# Substitutions in a minibinder against a PKD/Chitinase domain-containing protein

The target comes from a *Flavihumibacter* PKD/Chitinase domain-containing protein.

Target sequence: MKALLVLLSVVSAHTFHADPEKNKQNLPPQANAGEDIAISTKDFVQLDGTASREPDGIISRYHWVQVSGTPVSIANPQAAITAISGASKGTYTFRLSVTDEKGSVSADEVKLVVKD

Starting binder: SLLEEVVARLRRTPGALPRASLERQVAMVERMAELDPERFREVAERAAGKSDEEFALMLSQAAAEHDLELRRAQ

Co-folded model of the target and the binder:
């Protein structure tokens, strides 16, 4: 009974003092495959995973795979930034997986639309 | 300067790189040039004779690798 009143007061105080900078603890990585891409067939295409973050450690590995669309070539699937070649008109989806030094994995997807 | 020339070339490279991606890549190249100028010069010289597209990829990959090394060191 009295404990319920104390809990309500504590909750109110915490909502005003939250500081996102102090939540940097042993969190899993945050994969970020970037913004969706729209190009013509003559444009140079990169997959860029460098917006990915590890809040309190390092990213030890990047891995790109194509998950939909006509198969294309990924020049270096283990690089943070890599070229794609062979894309014709169509829609493609790529998935970036990032792994931290503890082996935790997260993923994000990016869409590529090739026009003309 | 060499850095100014490199950045200008990155910005004029045709392609569908999202603006946020381009600005992040430029910032990483600038940081590599500041913190490890010898490495920056070596990569820029090796890439100089390549197409604009290959130049951009080589510089951005080297800068991203350098950025990851900095994060691993600290």
């Amino acid at each position: 009974m009295k404990a319920l009143l104390v809990l309500l007061s504590v909750v109110s105080a915490h909502t005003f003092h939250a500081d996102p900078e102090k939540n940097k603890q042993n969190l899993p990585p945050q994969a970020n495959a970037g913004e969706d891409i729209a190009i013509s067939t003559k444009d140079f295409v990169q997959l860029d995973g460098t917006a990915s973050r590890e809040p309190d450690g390092i990213i030890s590995r990047y891995h790109w795979v194509q998950v939909s669309g006509t198969p294309v070539s990924i020049a270096n699937p283990q690089a943070a930034i890599t070229a794609i070649s062979g894309a014709s008109k169509g829609t493609y989806t790529f998935r970036l997986s990032v792994t931290d030094e503890k082996g935790s994995v997260s993923a994000d997807e990016v869409k590529l639309v090739v026009k003309d | 300067s060499l850095l100014e020339e490199v950045v200008a070339r990155l910005r004029r490279t045709p392609g569908a790189l999202p603006r946020a991606s381009l600005e992040r890549q430029v910032a990483m190249v600038e940081r590599m040039a500041e913190l490890d100028p010898e490495r920056f010069r070596e990569v820029a010289e090796r890439a100089a004779g390549k197409s604009d597209e290959e130049f951009a990829l080589m510089l951005s990959q080297a800068a991203a690798e350098h950025d990851l090394e900095l994060r691993r060191a600290q």

The site mixes polar and hydrophobic side chains, mostly on loops. Binder helix 2 faces target Q46, D48 and T50, while helix 4 runs past target F44, I81 and I58.

All structures and binding changes here are computed, and none has been checked by experiment. Each trial modifies the parent sequence, meaning the best design so far, and only improvements are carried forward.

## Trial 1: P18N, A20K, E53I, S60D

Relative to the parent sequence, these substitutions sharply lower predicted affinity. Binder P18 originally rests against target E35 and I37, and binder E53 against target F44. The variant cannot be placed reliably, so its contacts offer no explanation.

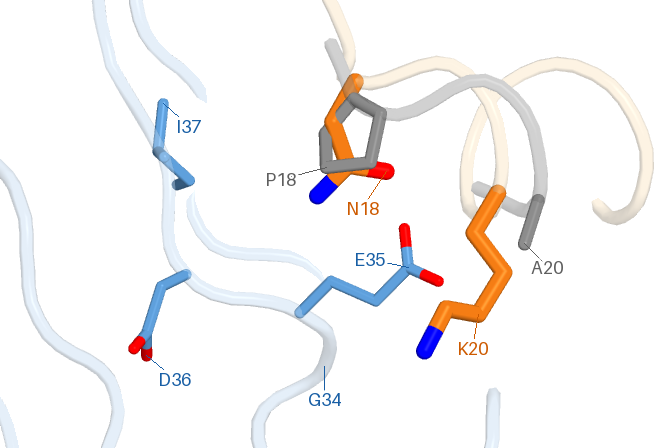
P18N and A20K overlaid on the parent pose near target E35 and I37, with old side chains gray, new ones orange and target residues blue. Only one of the repeated predictions is pictured each time, with dashes for its possible hydrogen bonds; some don't hold up in repeat predictions, and the text doesn't count them.

## Trial 2: A20R, Q25K, M28N, A56S

With these substitutions, the binder's hold is expected to loosen greatly. Binder Q25 hydrogen-bonds to target Q46 and D48, whereas lysine keeps only the Q46 bond. The shorter, polar N28 gives up methionine's packing against target T50. These losses may outweigh the new bond from binder S56 to target Q46.

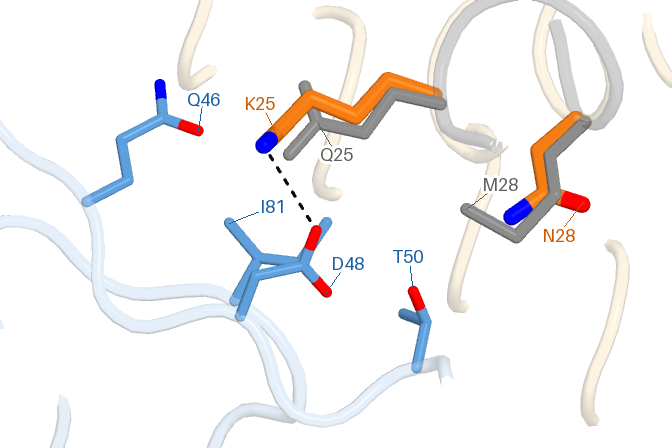
Q25K and M28N beside target Q46, D48, T50 and I81.

## Trial 3: L17Q, L68R

Set against the parent sequence, this variant has superior predicted binding and replaces it. Binder L68 only grazes target I59, but the longer arginine donates a hydrogen bond to its backbone. Binder R72 also gains a salt bridge to target E101. Since L17Q reduces contact with target Q46, L68R is the likelier contributor, though it is not tested alone.

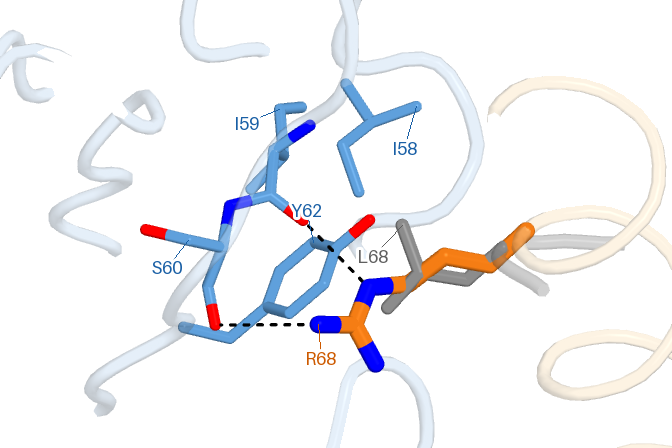
L68R beside target I58, I59, S60 and Y62.

## Trial 4: E5A, P14L, A16H, R19E

This variant is modelled as an improved binder and becomes the parent sequence. Binder L14 lies against target F44 and Q46, where proline hardly reached F44. A16H trades packing against target I39 for a hydrogen bond to target D43. Either could help, as could added packing along helix 4. Binder positions 5 and 19 make little or no contact.

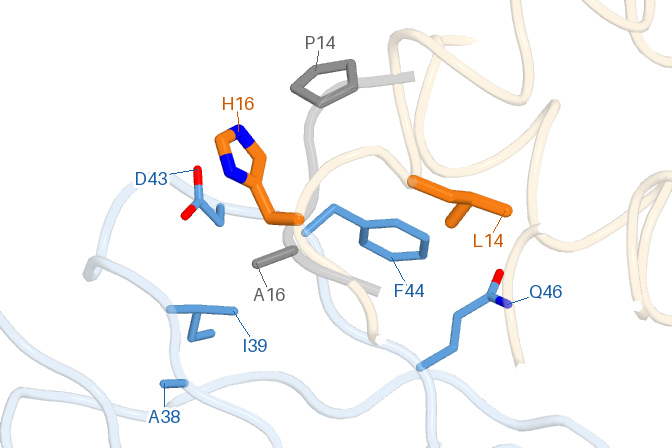
A16H and P14L near target I39, D43, F44 and Q46.

## Trial 5: H16Y, L57Q, Q61D, R71F

In predicted binding, this set is a large step backward. H16Y loses the hydrogen bond to target D43, and Q61D loses the one to the target I81 backbone, plausibly because aspartate lacks glutamine's donor group. Binder Q57 gains bonds to the target backbone, apparently without compensating.

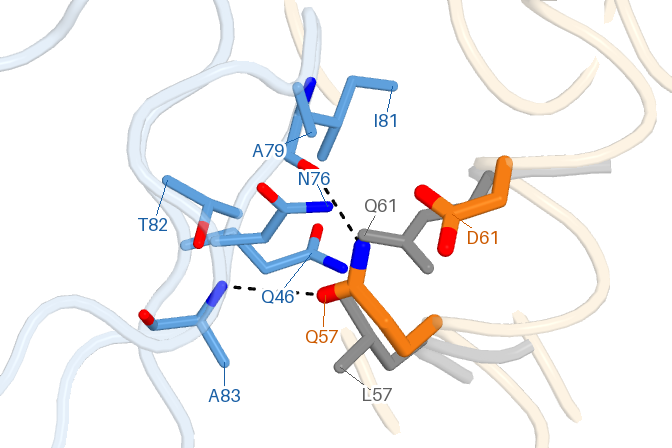
L57Q and Q61D near target A79, I81, T82 and A83.

## Trial 6: H16G, Q25R

The computed consequence for complex formation is a large loss. The pair replaces side chains that hydrogen-bond to target D43, Q46 and D48. Disrupting those bonds is a plausible cause, but no dependable bound structure emerges to confirm it.

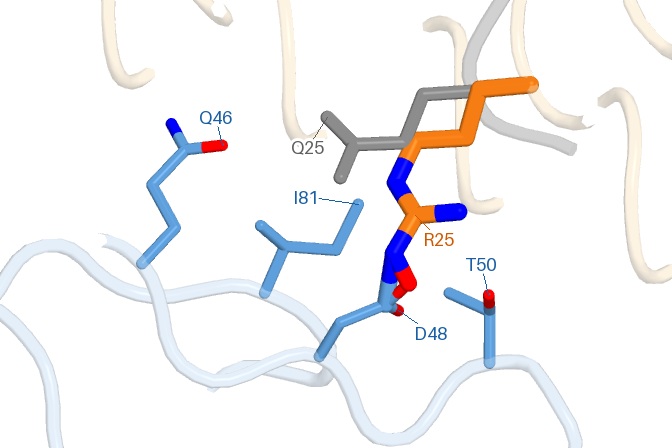
Q25R beside target Q46, D48, T50 and I81.

## Trial 7: H16R, S21H, L57T, R71S

Together, these substitutions drop predicted affinity far below that of the parent sequence. Binder positions 16 and 21 still touch target D43 and D48, respectively, but no longer hydrogen-bond to them. Even arginine forms no salt bridge to D43: opposite charges also need suitable geometry. The smaller binder T57 loses most of leucine's packing.

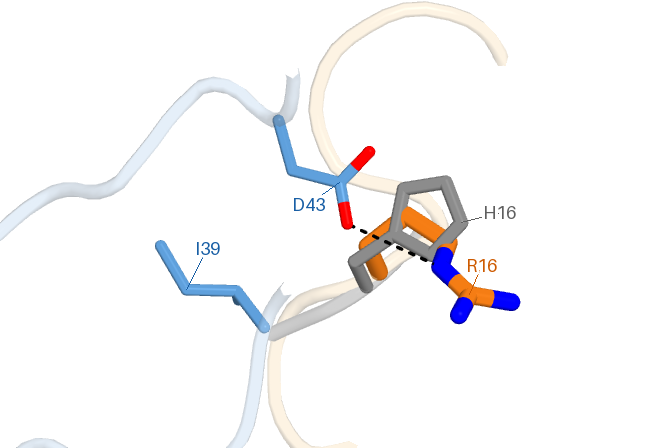
H16R beside target I39 and D43.

## Trial 8: S60W, R72F

With this pair present, the modelled grip weakens greatly. Binder W60 adds contact with target T50, but binder M28 loses its own, and binder Q25 loses its bond to target D48. The bulky ring may crowd helix 2. Binder F72 preserves packing against target I58.

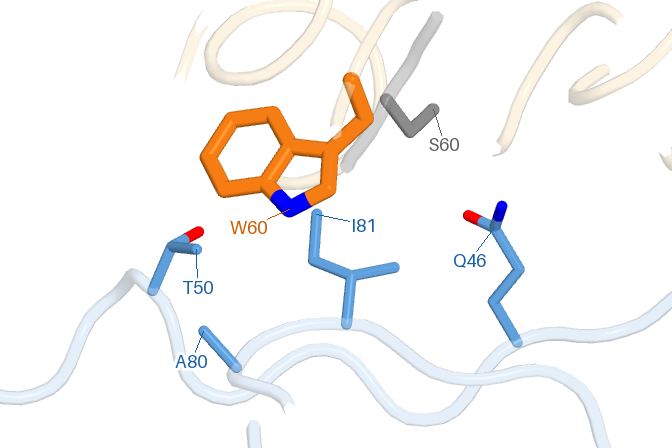
Binder S60W near target Q46, T50, A80 and I81.

## Trial 9: V7I, T13V

Compared with the parent sequence, this variant is predicted to bind better, and both substitutions are kept. T13V replaces a hydroxyl with a methyl, which may better suit the ring of target F44. Both side chains touch that ring, however, and binder position 7 makes no lasting contact, so the contacts alone do not explain the gain.

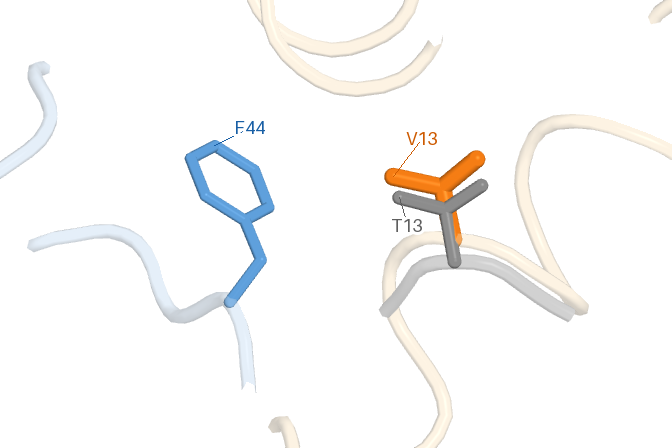
T13V beside target F44.

## Trial 10: Q61Y, R68K

This variant is modelled as a weaker binder. Binder Y61 leans on target A79 in place of glutamine's bond to the target I81 backbone. Binder K68 keeps the positive charge but loses the bond to the target I59 backbone, suggesting that arginine's reach and shape matter.

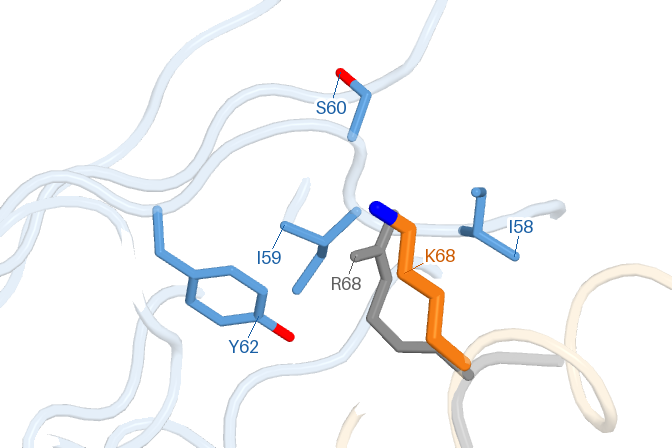
R68K near target I58, I59, S60 and Y62.

## Trial 11: E19L, E53A, R68M, R72M

For predicted binding, this combination is a setback. Methionine is long, but lacks arginine's charge and hydrogen-bond donors. The bond to the target I59 backbone and the salt bridge to target E101 both disappear, probably explaining the decline, since the other substitutions leave their contacts similar.

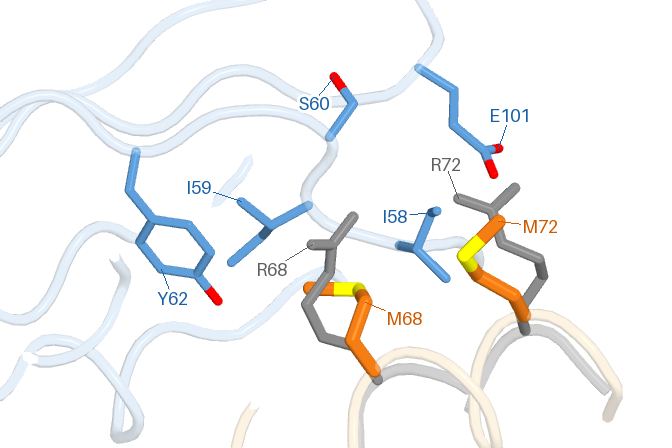
R68M and R72M near target I58, I59, Y62 and E101.

## Trial 12: L14M, L57A, S60R, Q61N

The predicted effect on complex formation is a heavy loss. In the parent sequence, binder L57, S60 and Q61 all meet target I81. Shortening two while enlarging the third may spoil that fit, although the variant's placement is too uncertain to tell.

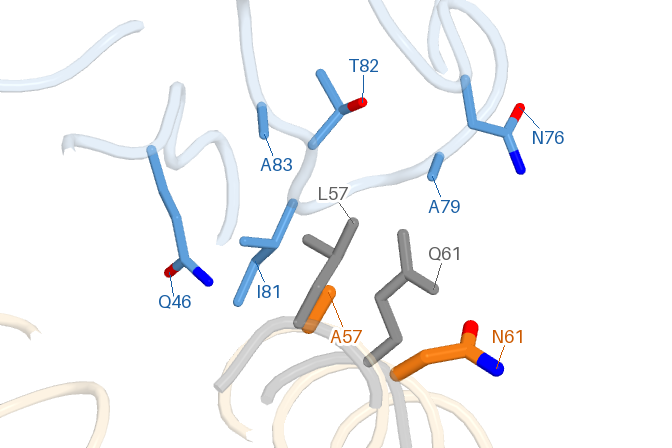
L57A and Q61N overlaid on the parent pose near target I81, T82 and A83.

## Trial 13: A20T, E53I, A64E, R71F

These substitutions lower expected affinity. Binder E64 gains contact with target A80, and R71F removes a positive charge near target R53. Yet binder R68 loses its bond to the target I59 backbone. That loss, or placing a carboxylate against a nonpolar surface, may be responsible.

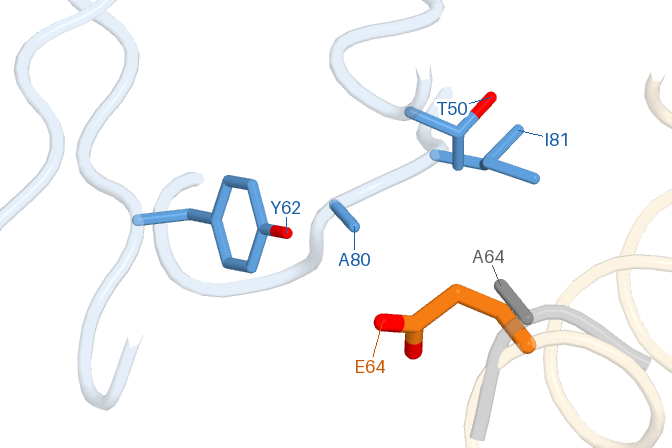
A64E among target T50, Y62, A80 and I81.

## Trial 14: V13T, H16G

Given these substitutions, the binder's hold is predicted to slacken severely, and no trustworthy pose is found. V13T restores the starting threonine. Glycine removes the side chain bonded to target D43 and may also make the binder's loop too flexible.

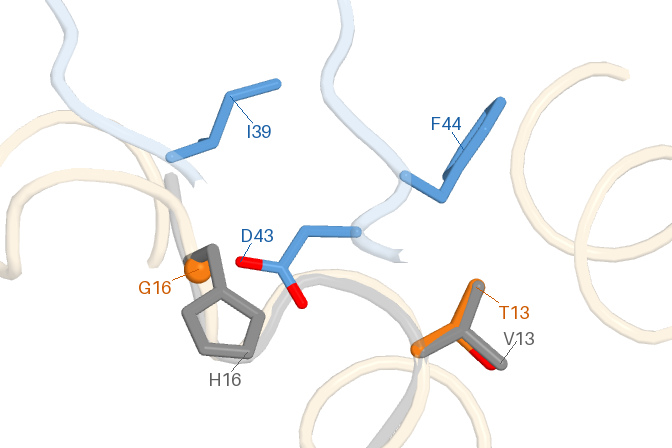
H16G and V13T overlaid on the parent pose near target I39, D43 and F44.

## Trial 15: Q17H, P18I

Beside the parent sequence, this variant's computed binding is far inferior. Q17H shifts a hydrogen bond from the backbone of target Q46 to that of F44 and gives up contact with target V45. P18I loses contact with target I37 and removes a rigid ring that may help shape the loop.

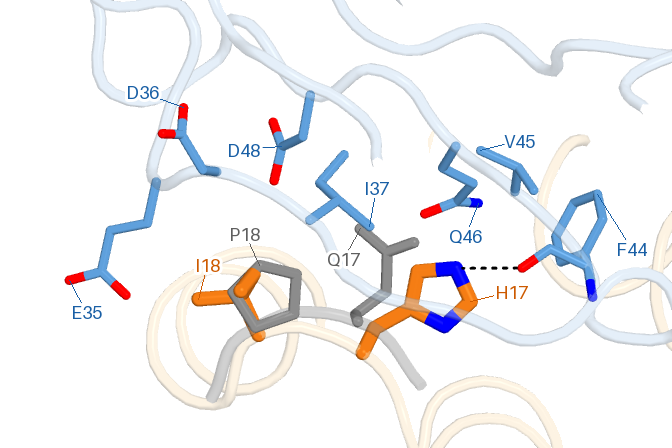
Q17H and P18I near target E35, I37, F44, V45 and Q46.

## Trial 16: H16G, A20S, Q25R, M58L

This variant is predicted to be a badly compromised binder, with no reliable placement. Binder A20 and M58 have little or no target contact to lose. The other pair repeats trial 6, again suggesting that binder H16, Q25 or both matter.

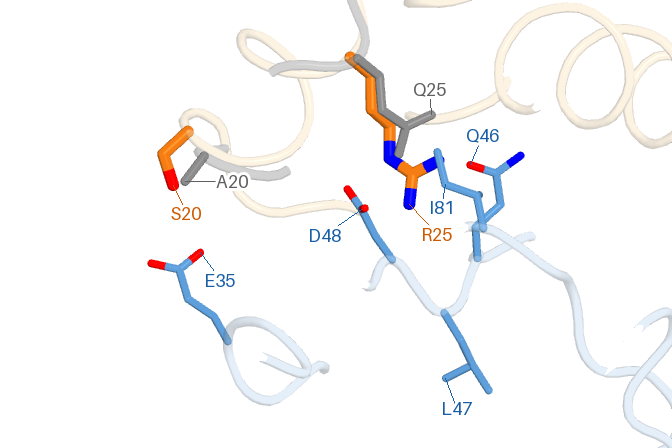
Q25R and A20S overlaid on the parent pose near target E35, Q46 and D48.

## Trial 17: M28W, E53T, L57F, R71V

In modelled binding, this set falls far behind the parent sequence. Binder L57 fits against target I81, T82 and A83, whereas phenylalanine only brushes target Q46 and A83, so hydrophobicity alone seems insufficient. Binder positions 28 and 53 keep their partners, while R71V swaps target R53 for I58.

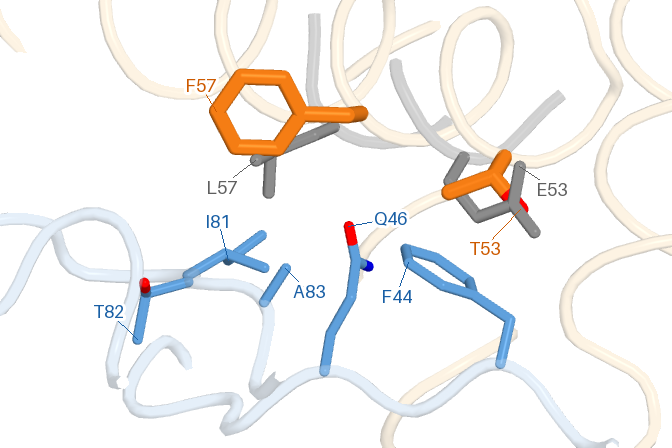
L57F and E53T near target F44, Q46, I81, T82 and A83.

## The final design

The best design comes from trial 9 and is predicted to bind far better than the start. It carries E5A, V7I, T13V, P14L, A16H, L17Q, R19E and L68R.

Final sequence: SLLEAVIARLRRVLGHQPEASLERQVAMVERMAELDPERFREVAERAAGKSDEEFALMLSQAAAEHDRELRRAQ

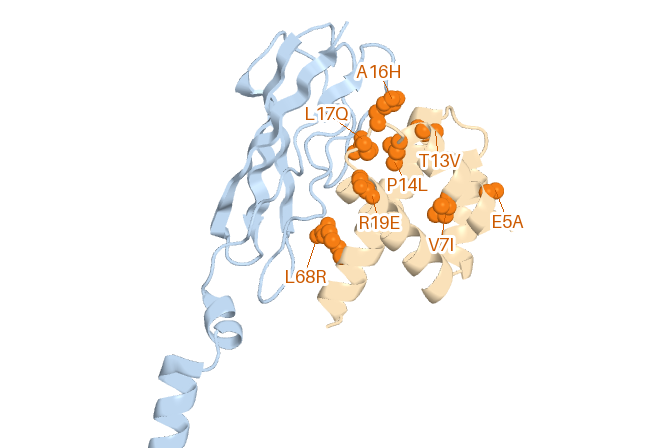
The final complex, with the target pale blue, the binder pale orange and substituted side chains as orange spheres.

## What this target wants from a binder

Because substitutions always come in groups here, preferences at single positions are inferences.

Around target F44, the predictions favor nonpolar binder V13 and L14. In the following loop, they favor H16 bonding to target D43, Q17 bonding to the target Q46 backbone, and P18 against target I37. On helix 2, polar S21, R24 and Q25 converge on target D48, while M28 covers target T50.

On helix 4, the favored arrangement surrounds target I81 with aliphatic L57, small S60 and hydrogen-bonding Q61. Arginines at binder positions 68 and 72 reach the target's I59 backbone and E101 side chain.

The predictions disfavor variants with glycine at binder position 16, lysine or arginine at 25, bulk or charge at 60, or any tested replacement of L57. Removing the apparent charge conflict at binder R71 never accompanies a gain. Overall, they favor adding contacts at the edges while preserving the central hydrogen bonds and packing.